Client: Here are the two sequences. The target is an acyl carrier protein from Devosia, possibly one domain of it.
Target: MATPVLEAIKHIVGDTLGLGARSEKLTASTPLLGHVPELDSLAVVQLAMAIEREFDLTIPDEDFGGELFETVGSLVAYVEARTGAALSVTA
The binder is a minibinder of 84 residues.
Starting design: SNLQEELEELLRSYEEMKFTPEAFDEMEKKINEALEKAKKEGDEPSKEIERQLRLLKPRMLIDQYIFEKAHPEEWEEFLKKKNN

Structure prediction before any mutation:
Amino acid sequence: MATPVLEAIKHIVGDTLGLGARSEKLTASTPLLGHVPELDSLAVVQLAMAIEREFDLTIPDEDFGGELFETVGSLVAYVEARTGAALSVTA
Amino acid sequence: SNLQEELEELLRSYEEMKFTPEAFDEMEKKINEALEKAKKEGDEPSKEIERQLRLLKPRMLIDQYIFEKAHPEEWEEFLKKKNN
Repeated sequence: MATPVLEAIKHIVGDTLGLGARSEKLTASTPLLGHVPELDSLAVVQLAMAIEREFDLTIPDEDFGGELFETVGSLVAYVEARTGAALSVTA
Repeated sequence: SNLQEELEELLRSYEEMKFTPEAFDEMEKKINEALEKAKKEGDEPSKEIERQLRLLKPRMLIDQYIFEKAHPEEWEEFLKKKNN
């Protein structure tokens, strides 16, 4: 099932990479870093900044050199873990 | 100060850089040194330079990660030489 985070990530990725209507074909399993020519290191930084702004996050330097950008799904999991998306728990 | 010239040289160097472990190590040191100088100066031109450096550093870390995954033997060889 698509989640609000997944849909937001697909939008951000599509916008950053200029995919247009192709952004609807993105799935959690879509490989990114190393598999998409448009996604060079500068584009990854732009993507990260958009994610930080959308979800009010700060991505530490150490996370840029890890698995975070390997797939759409790894981005979604990262954001969900930091926004408390495990359950709809509040207070 | 000449921090603007250092920033321009770092950006040019990065555009021309061949990805090797030595190049990544040198670039990281130069970025960190320029960041420290910009923080010490603290004037308006230096604050802008700091902002530009804070974009360059994550860019380099991503490129380094890709390189390490693609060329692990080269990275290991560099670490051995550095530890000698």
Where on the target does it sit?

Consultant: On a surface that mixes greasy and acidic residues. Target L33, L42, V44, V45, M49 and F64 offer hydrophobic contact, S41 offers a hydroxyl, and E52, D61, E67 and E70 bring negative charge. The binder meets it mostly through its third helix, including L55, P58, R59, L61, I62, D63, Y65, I66 and K69. Everything we discuss, complexes and verdicts alike, is computed from modelled structures, and nothing has been measured.

Client: Start with K57V, on helix 3. What does it do?

Consultant: The modelled interface neither improves nor deteriorates, so the starting design remains the running best. K57 only grazes target D61, while V57 rests against it. Elsewhere, K69 loses its salt bridge with target E70. Valine has no charge to offer an aspartate, which may be why the closer contact brings no gain.

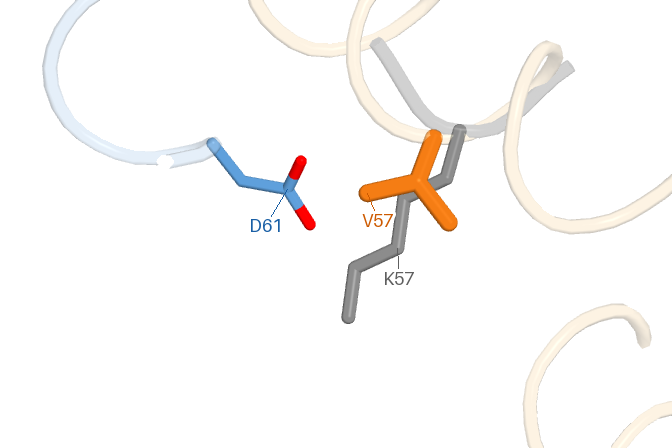
Close-up of K57V beside target D61, with the old side chain in gray, the new one in orange and the target residue in blue. Dashes in these pictures mark polar contacts in a single prediction; the text follows the consensus of the predictions, so the two can differ.

Client: Next is Y14R, on helix 1.

Consultant: The predicted effect is negative, and the swap is dropped. Y14 has no steady contact with the target, and R14 isn't placed with any confidence. The contacts therefore don't explain the decline.

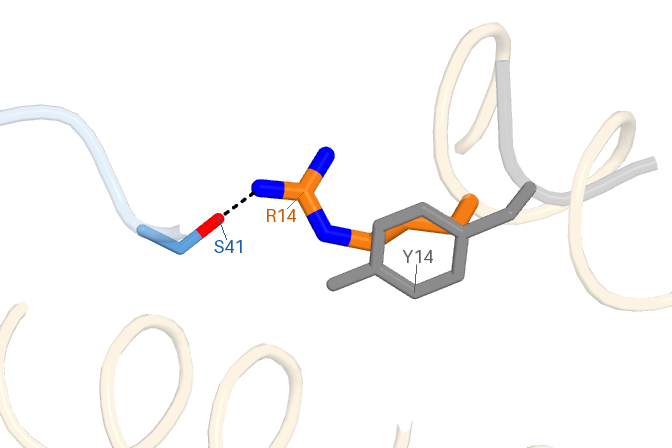
Close-up of Y14R, with target S41 drawn.

Client: And I62T, back on helix 3?

Consultant: This one is expected to be a stronger binder, and T62 is carried forward in the new running best. I62 lies against target L33, S41, V44 and F64. T62 keeps the first three and gives up F64, which binder L61 now touches instead. A smaller side chain with a hydroxyl may suit a spot where a serine sits among hydrophobic residues.

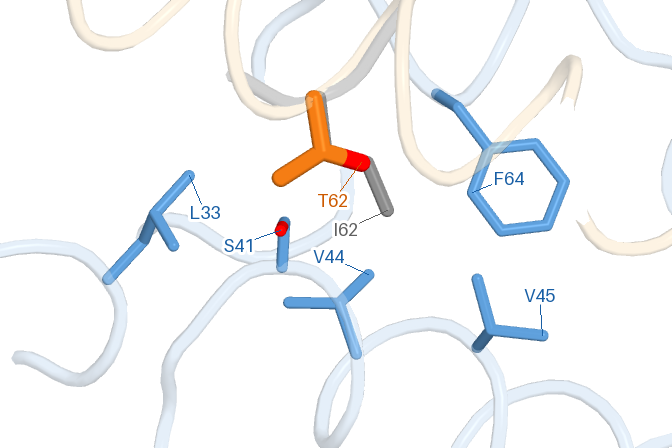
Close-up of I62T with target L33, S41, V44, V45 and F64.

Client: Now two neighbours on helix 3 together, P58F/R59Y.

Consultant: The modelled interface deteriorates, so neither swap is kept. P58 touches target V45 and F64; F58 holds F64 but exchanges V45 for M49. R59 rests on S41, and Y59 spreads over S41, L42 and V45. R54 gains a salt bridge with target E52 and an H-bond to the backbone of I59, while T62 loses L33. More contact doesn't mean a better prediction here, and this step alone can't say which swap does the harm.

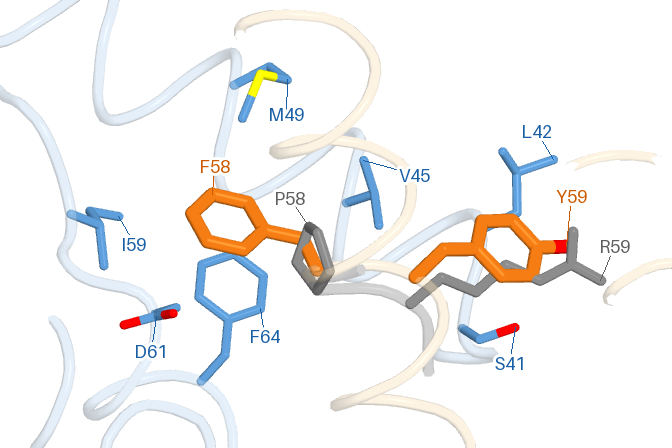
Close-up of P58F/R59Y with target S41, L42, V45, M49, I59, D61 and F64.

Client: What about P58F by itself?

Consultant: It comes out level with the running best, which stays as it is. F58 again exchanges V45 for M49 and keeps F64. R54 makes the same new links to E52 and the I59 backbone, and L55 picks up V45, but R59 loses its contact with S41. Those gains and losses may offset each other. Since P58F alone does no harm, the earlier pair's decline appears to come with Y59.

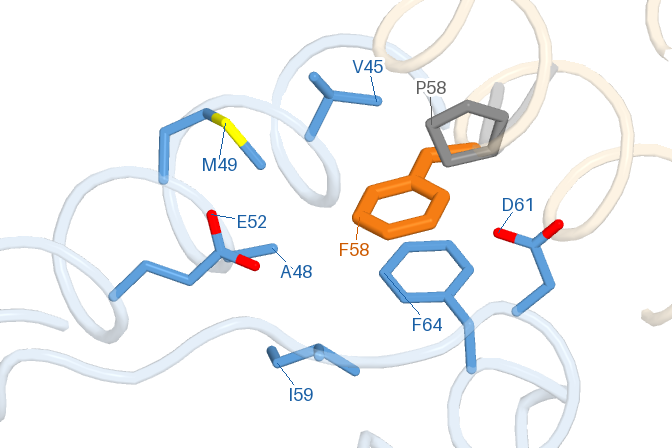
Close-up of P58F with target V45, A48, M49, E52, I59, D61 and F64.

Client: Then R59S, at the neighbouring position.

Consultant: It is expected to be a weaker binder, and R59 stays. The arginine rests on target S41; the serine forms an H-bond to that same residue. One new H-bond evidently doesn't make up for what goes. Losing a positive charge near an acidic surface is a possible reason, though no salt bridge from R59 is modelled.

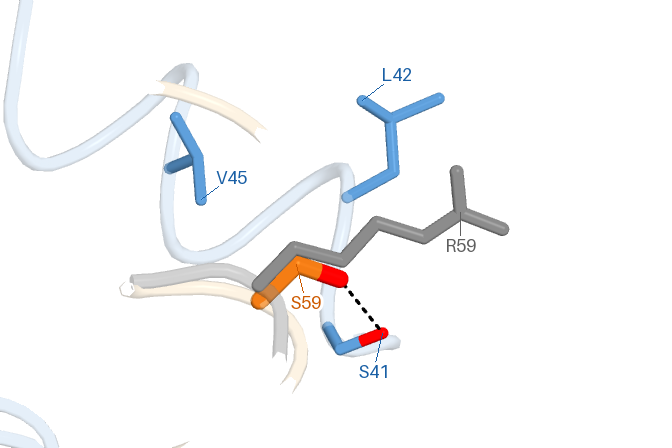
Close-up of R59S with target S41, L42 and V45.

Client: P58F/L61K, both on helix 3?

Consultant: No real change is predicted, and the running best stands. F58 now reaches a broad greasy patch of target V44, V45, A48, I59, F64 and F69. L61 touches D61 and F64, and K61 keeps only F64. R54 again gains E52 and the I59 backbone, along with contact to F64, while T62 loses L33 and Y65 loses G65. The wider aromatic contact may be paid for by those losses.

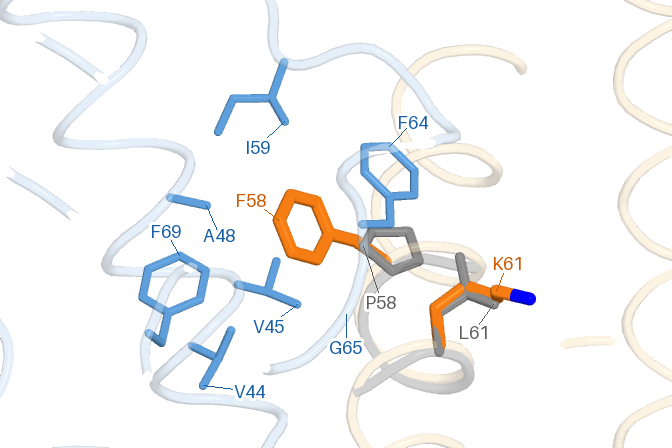
Close-up of P58F/L61K with target V44, V45, A48, I59, F64, G65 and F69.

Client: K18E/P58F, where K18 is in a loop?

Consultant: Again the prediction is level, and nothing is carried forward. Neither K18 nor E18 has a steady target contact. The rest repeats P58F alone: F58 on M49 and F64, R54 linked to E52 and the I59 backbone, L55 on V45, and R59 off S41. Reversing the charge at 18 seems to matter little in this pairing.

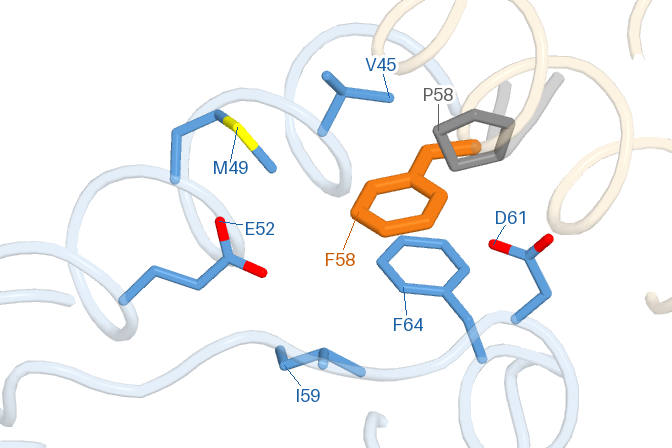
Close-up of P58F from this step, with target V45, M49, E52, I59, D61 and F64.

Client: R59Y/L61K?

Consultant: The modelled interface deteriorates badly, and both swaps are dropped. Y59 covers S41, L42 and V45 where R59 touches only S41. K61 keeps F64 but loses D61, and P58 loses V45. L61K is tolerated alongside P58F, so Y59 is the likelier problem, but the two aren't separated here.

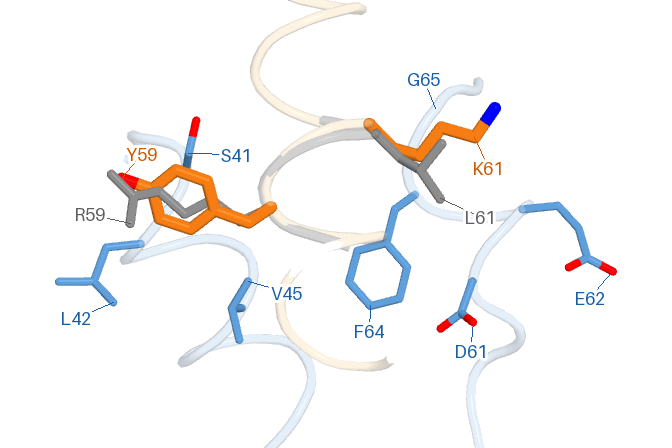
Close-up of R59Y/L61K with target S41, L42, V45, D61, E62, F64 and G65.

Client: K57Y/P58V, also side by side on helix 3.

Consultant: The predicted effect is strongly negative, so the running best is unchanged. In that design K57 both touches target D61 and forms a salt bridge with it. Y57 keeps the touch but has no positive charge for the bridge, although R54 now pairs with D61. V58 holds the same V45 and F64 as P58. The lost charge is only a partial account, because K57V came out level in the starting design.

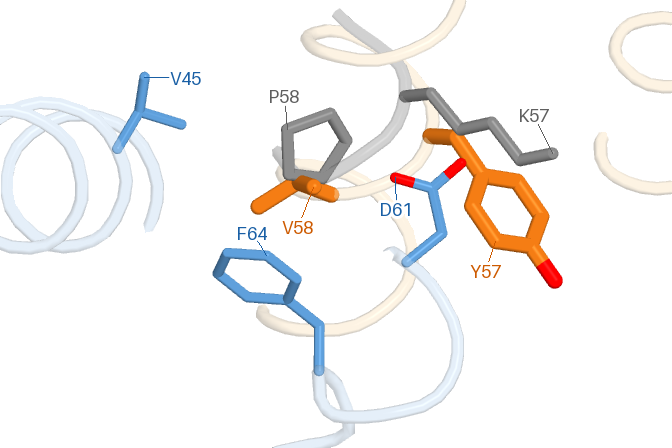
Close-up of K57Y/P58V with target V45, D61 and F64.

Client: L35R/R59Y brings in helix 2.

Consultant: It is expected to be a much weaker binder, and neither swap is kept. L35 has no steady target contact, whereas R35 forms a salt bridge with target D61, a natural match of opposite charges. Y59 again covers S41, L42 and V45, and P58 loses V45. Whatever the new bridge contributes, it doesn't rescue the pair.

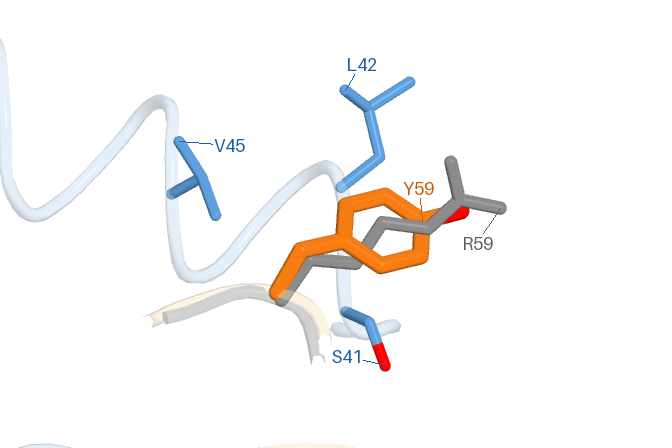
Close-up of R59Y from this step, with target S41, L42 and V45.

Client: Can we see R59Y on its own?

Consultant: Alone, it still makes the modelled interface deteriorate, though less severely than in the last two pairs containing it. R59 stays. The contacts are the familiar ones: Y59 on S41, L42 and V45, with P58 losing V45. Tyrosine touches more of the target yet fares worse. As with serine, the missing positive charge may be the reason.

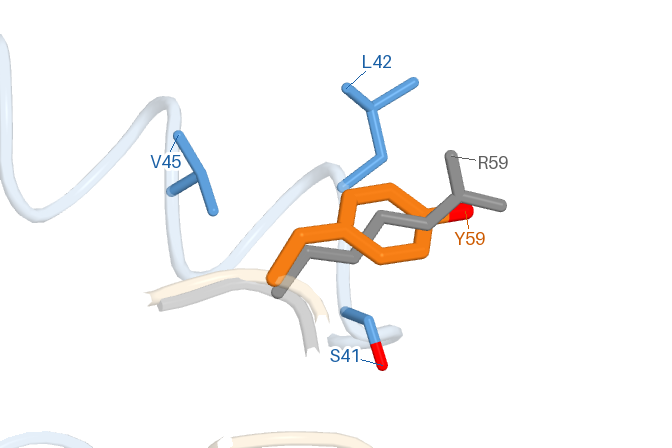
Close-up of R59Y with target S41, L42 and V45.

Client: D63H, one turn further along helix 3?

Consultant: A large negative effect is predicted, and D63 is retained. The aspartate forms an H-bond to target S41. H63 has no confident placement, so that link disappears. Losing a polar partner for the serine is the likely reason.

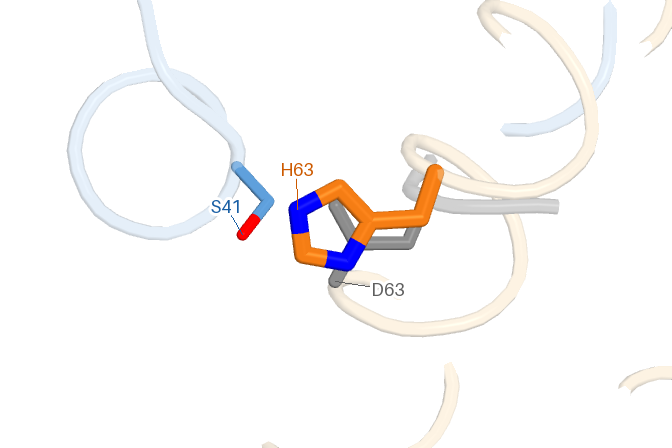
Close-up of D63H with target S41.

Client: L35R/P58F, joining helix 2 and helix 3.

Consultant: The modelled interface improves, and both swaps go into the new running best. R35 forms a salt bridge with target D61, where L35 had no steady contact. F58 gives up V45 for D61 and keeps F64. R54 gains E52 and the I59 backbone, and L55 gains V45, while L61 loses D61 and Y65 loses G65. P58F alone is level, so the new opposite-charge pair may supply the gain, but L35R is never tried alone and the two may depend on each other.

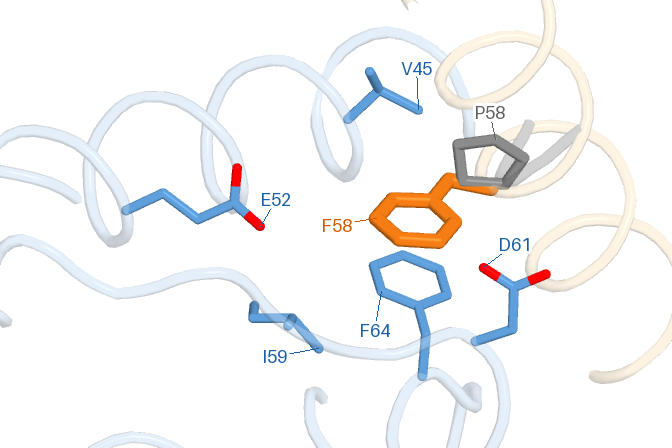
Close-up of P58F from this step, with target V45, E52, I59, D61 and F64.

Client: On that design, R59Y/Q64A?

Consultant: It is expected to be a far weaker binder, and both swaps are rejected. R59 now rests on S41 and L42; Y59 trades S41 for V45. Position 64 has no steady contact before or after. Elsewhere, R35 loses its salt bridge with D61, L55 loses M49, and F58 exchanges D61 for A48. The decline fits R59Y's earlier record, though Q64A's share is unknown.

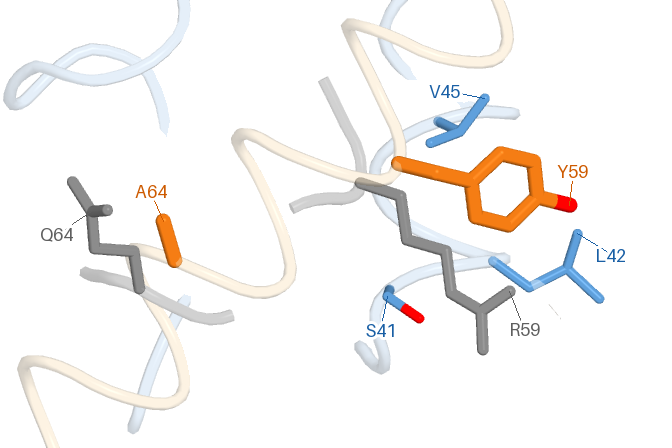
Close-up of R59Y/Q64A with target S41, L42 and V45.

Client: R35N/R59H?

Consultant: The prediction falls sharply, so both arginines stay. N35 has no charge and no steady contact, so the salt bridge with target D61 is gone. H59 rests on S41 and L42 just as R59 does, and Y65 regains G65. The lost bridge is a plausible cause, but the two swaps can't be told apart.

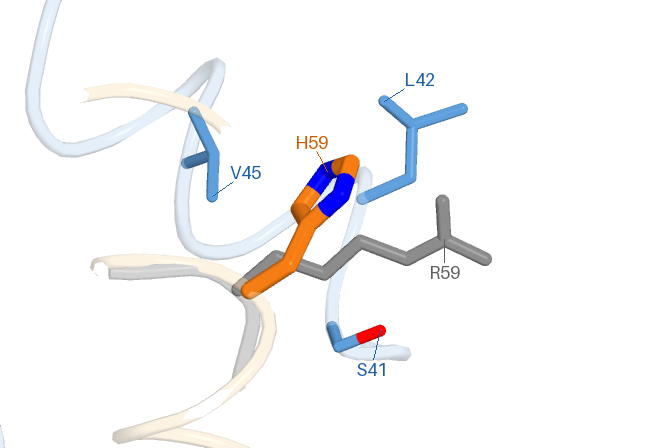
Close-up of R59H from this step, with target S41, L42 and V45.

Client: D63G?

Consultant: The modelled interface deteriorates greatly, and D63 is kept again. Its H-bond to S41 vanishes, because glycine has no side chain to make one and G63 has only a faint contact with that serine. R59 gains V45, which isn't enough to compensate.

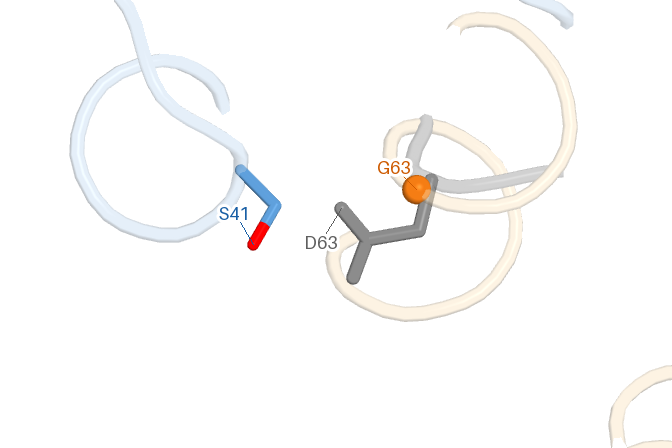
Close-up of D63G with target S41.

Client: And F58T?

Consultant: The predicted effect is negative, so F58 remains. The phenylalanine touches target D61 and F64; T58 touches V45 and F64. L61 regains D61 and Y65 regains G65, yet the design still loses ground. Threonine's smaller, non-aromatic side chain probably offers F64 a poorer partner.

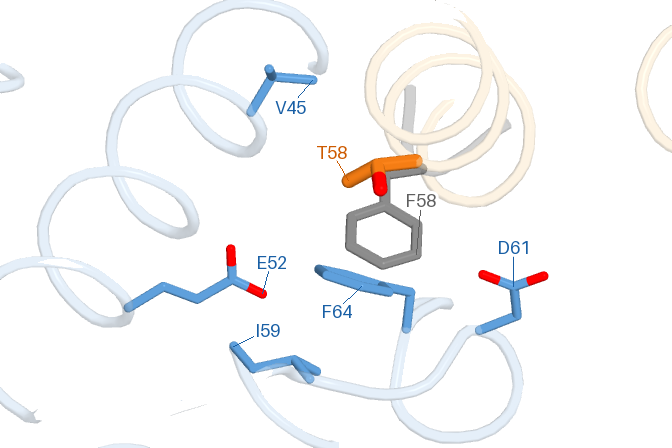
Close-up of F58T with target V45, E52, I59, D61 and F64.

Client: L61D/K69R, both on helix 3?

Consultant: The outcome is about even, and the running best is unchanged. The binder's new aspartate at 61 still touches target F64, as L61 does. R69 forms a salt bridge with target E70, where K69 has only a faint contact. Against that, K57 loses both its contact and its salt bridge with the target's own D61, and F58 loses that residue too. One charge pair gained for one lost may explain the balance.

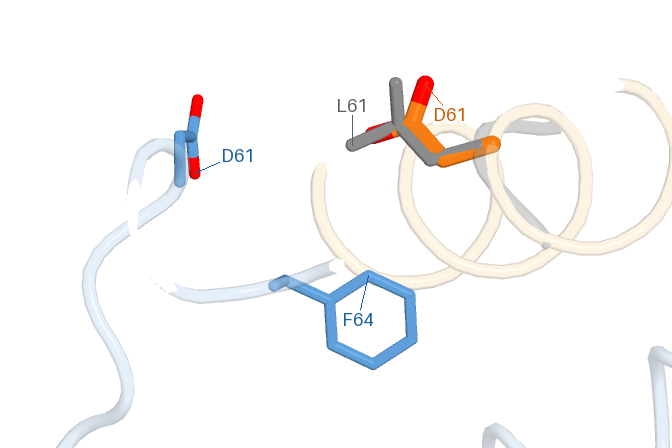
Close-up of L61D with target D61 and F64.

Client: Which design stands at the end?

Consultant: The one carrying L35R/P58F/I62T. It is expected to be a far stronger binder than the starting design, and its modelled interface is confident.
Final design: SNLQEELEELLRSYEEMKFTPEAFDEMEKKINEAREKAKKEGDEPSKEIERQLRLLKFRMLTDQYIFEKAHPEEWEEFLKKKNN

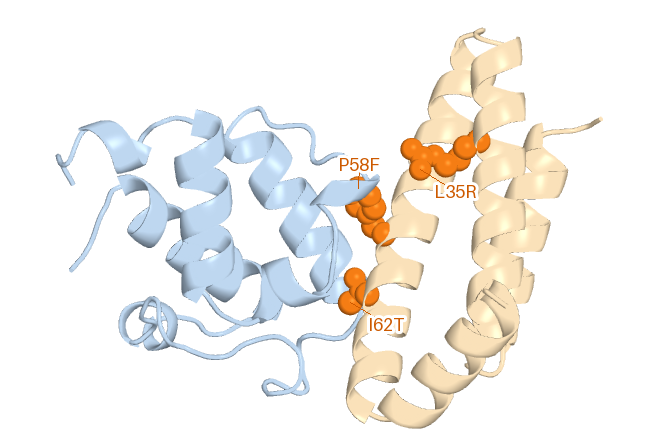
The whole final complex, with the target in pale blue, the binder in pale orange and the side chains that differ from the start as orange spheres.

Client: So what does this target want from a binder?

Consultant: The predictions favor a helix that pairs greasy contact with well-placed charge. The clearest demand is at 63: keep an aspartate for target S41, since histidine and glycine both cost a great deal. Next comes 59, where arginine is favored. Serine and tyrosine each do worse alone, and every pair that replaces this arginine declines, so avoid swapping it even for a side chain that touches more.

At 62, a small side chain with a hydroxyl, threonine, beats isoleucine among L33, S41 and V44. At 58, phenylalanine suits F64 once R35 is present; without R35 it is no better than proline. At 35, a positive charge facing target D61 looks useful, though it is only ever tested alongside other swaps.

In the final model, R54 pairs with E52, K57 with D61, L55 covers V45 and M49, Y65 meets L33, G66, E67 and E70, and I66 rests on L33. Keeping positive charge at 54 and 57 and greasy or aromatic side chains at 55, 65 and 66 is sensible, but 54, 55, 65 and 66 are never varied, and the evidence at 57 is mixed. Position 61 looks tolerant, as lysine and aspartate each come out level in one pairing. Above all, avoid judging a swap by how much it touches: the predictions favor the right chemistry over the larger contact.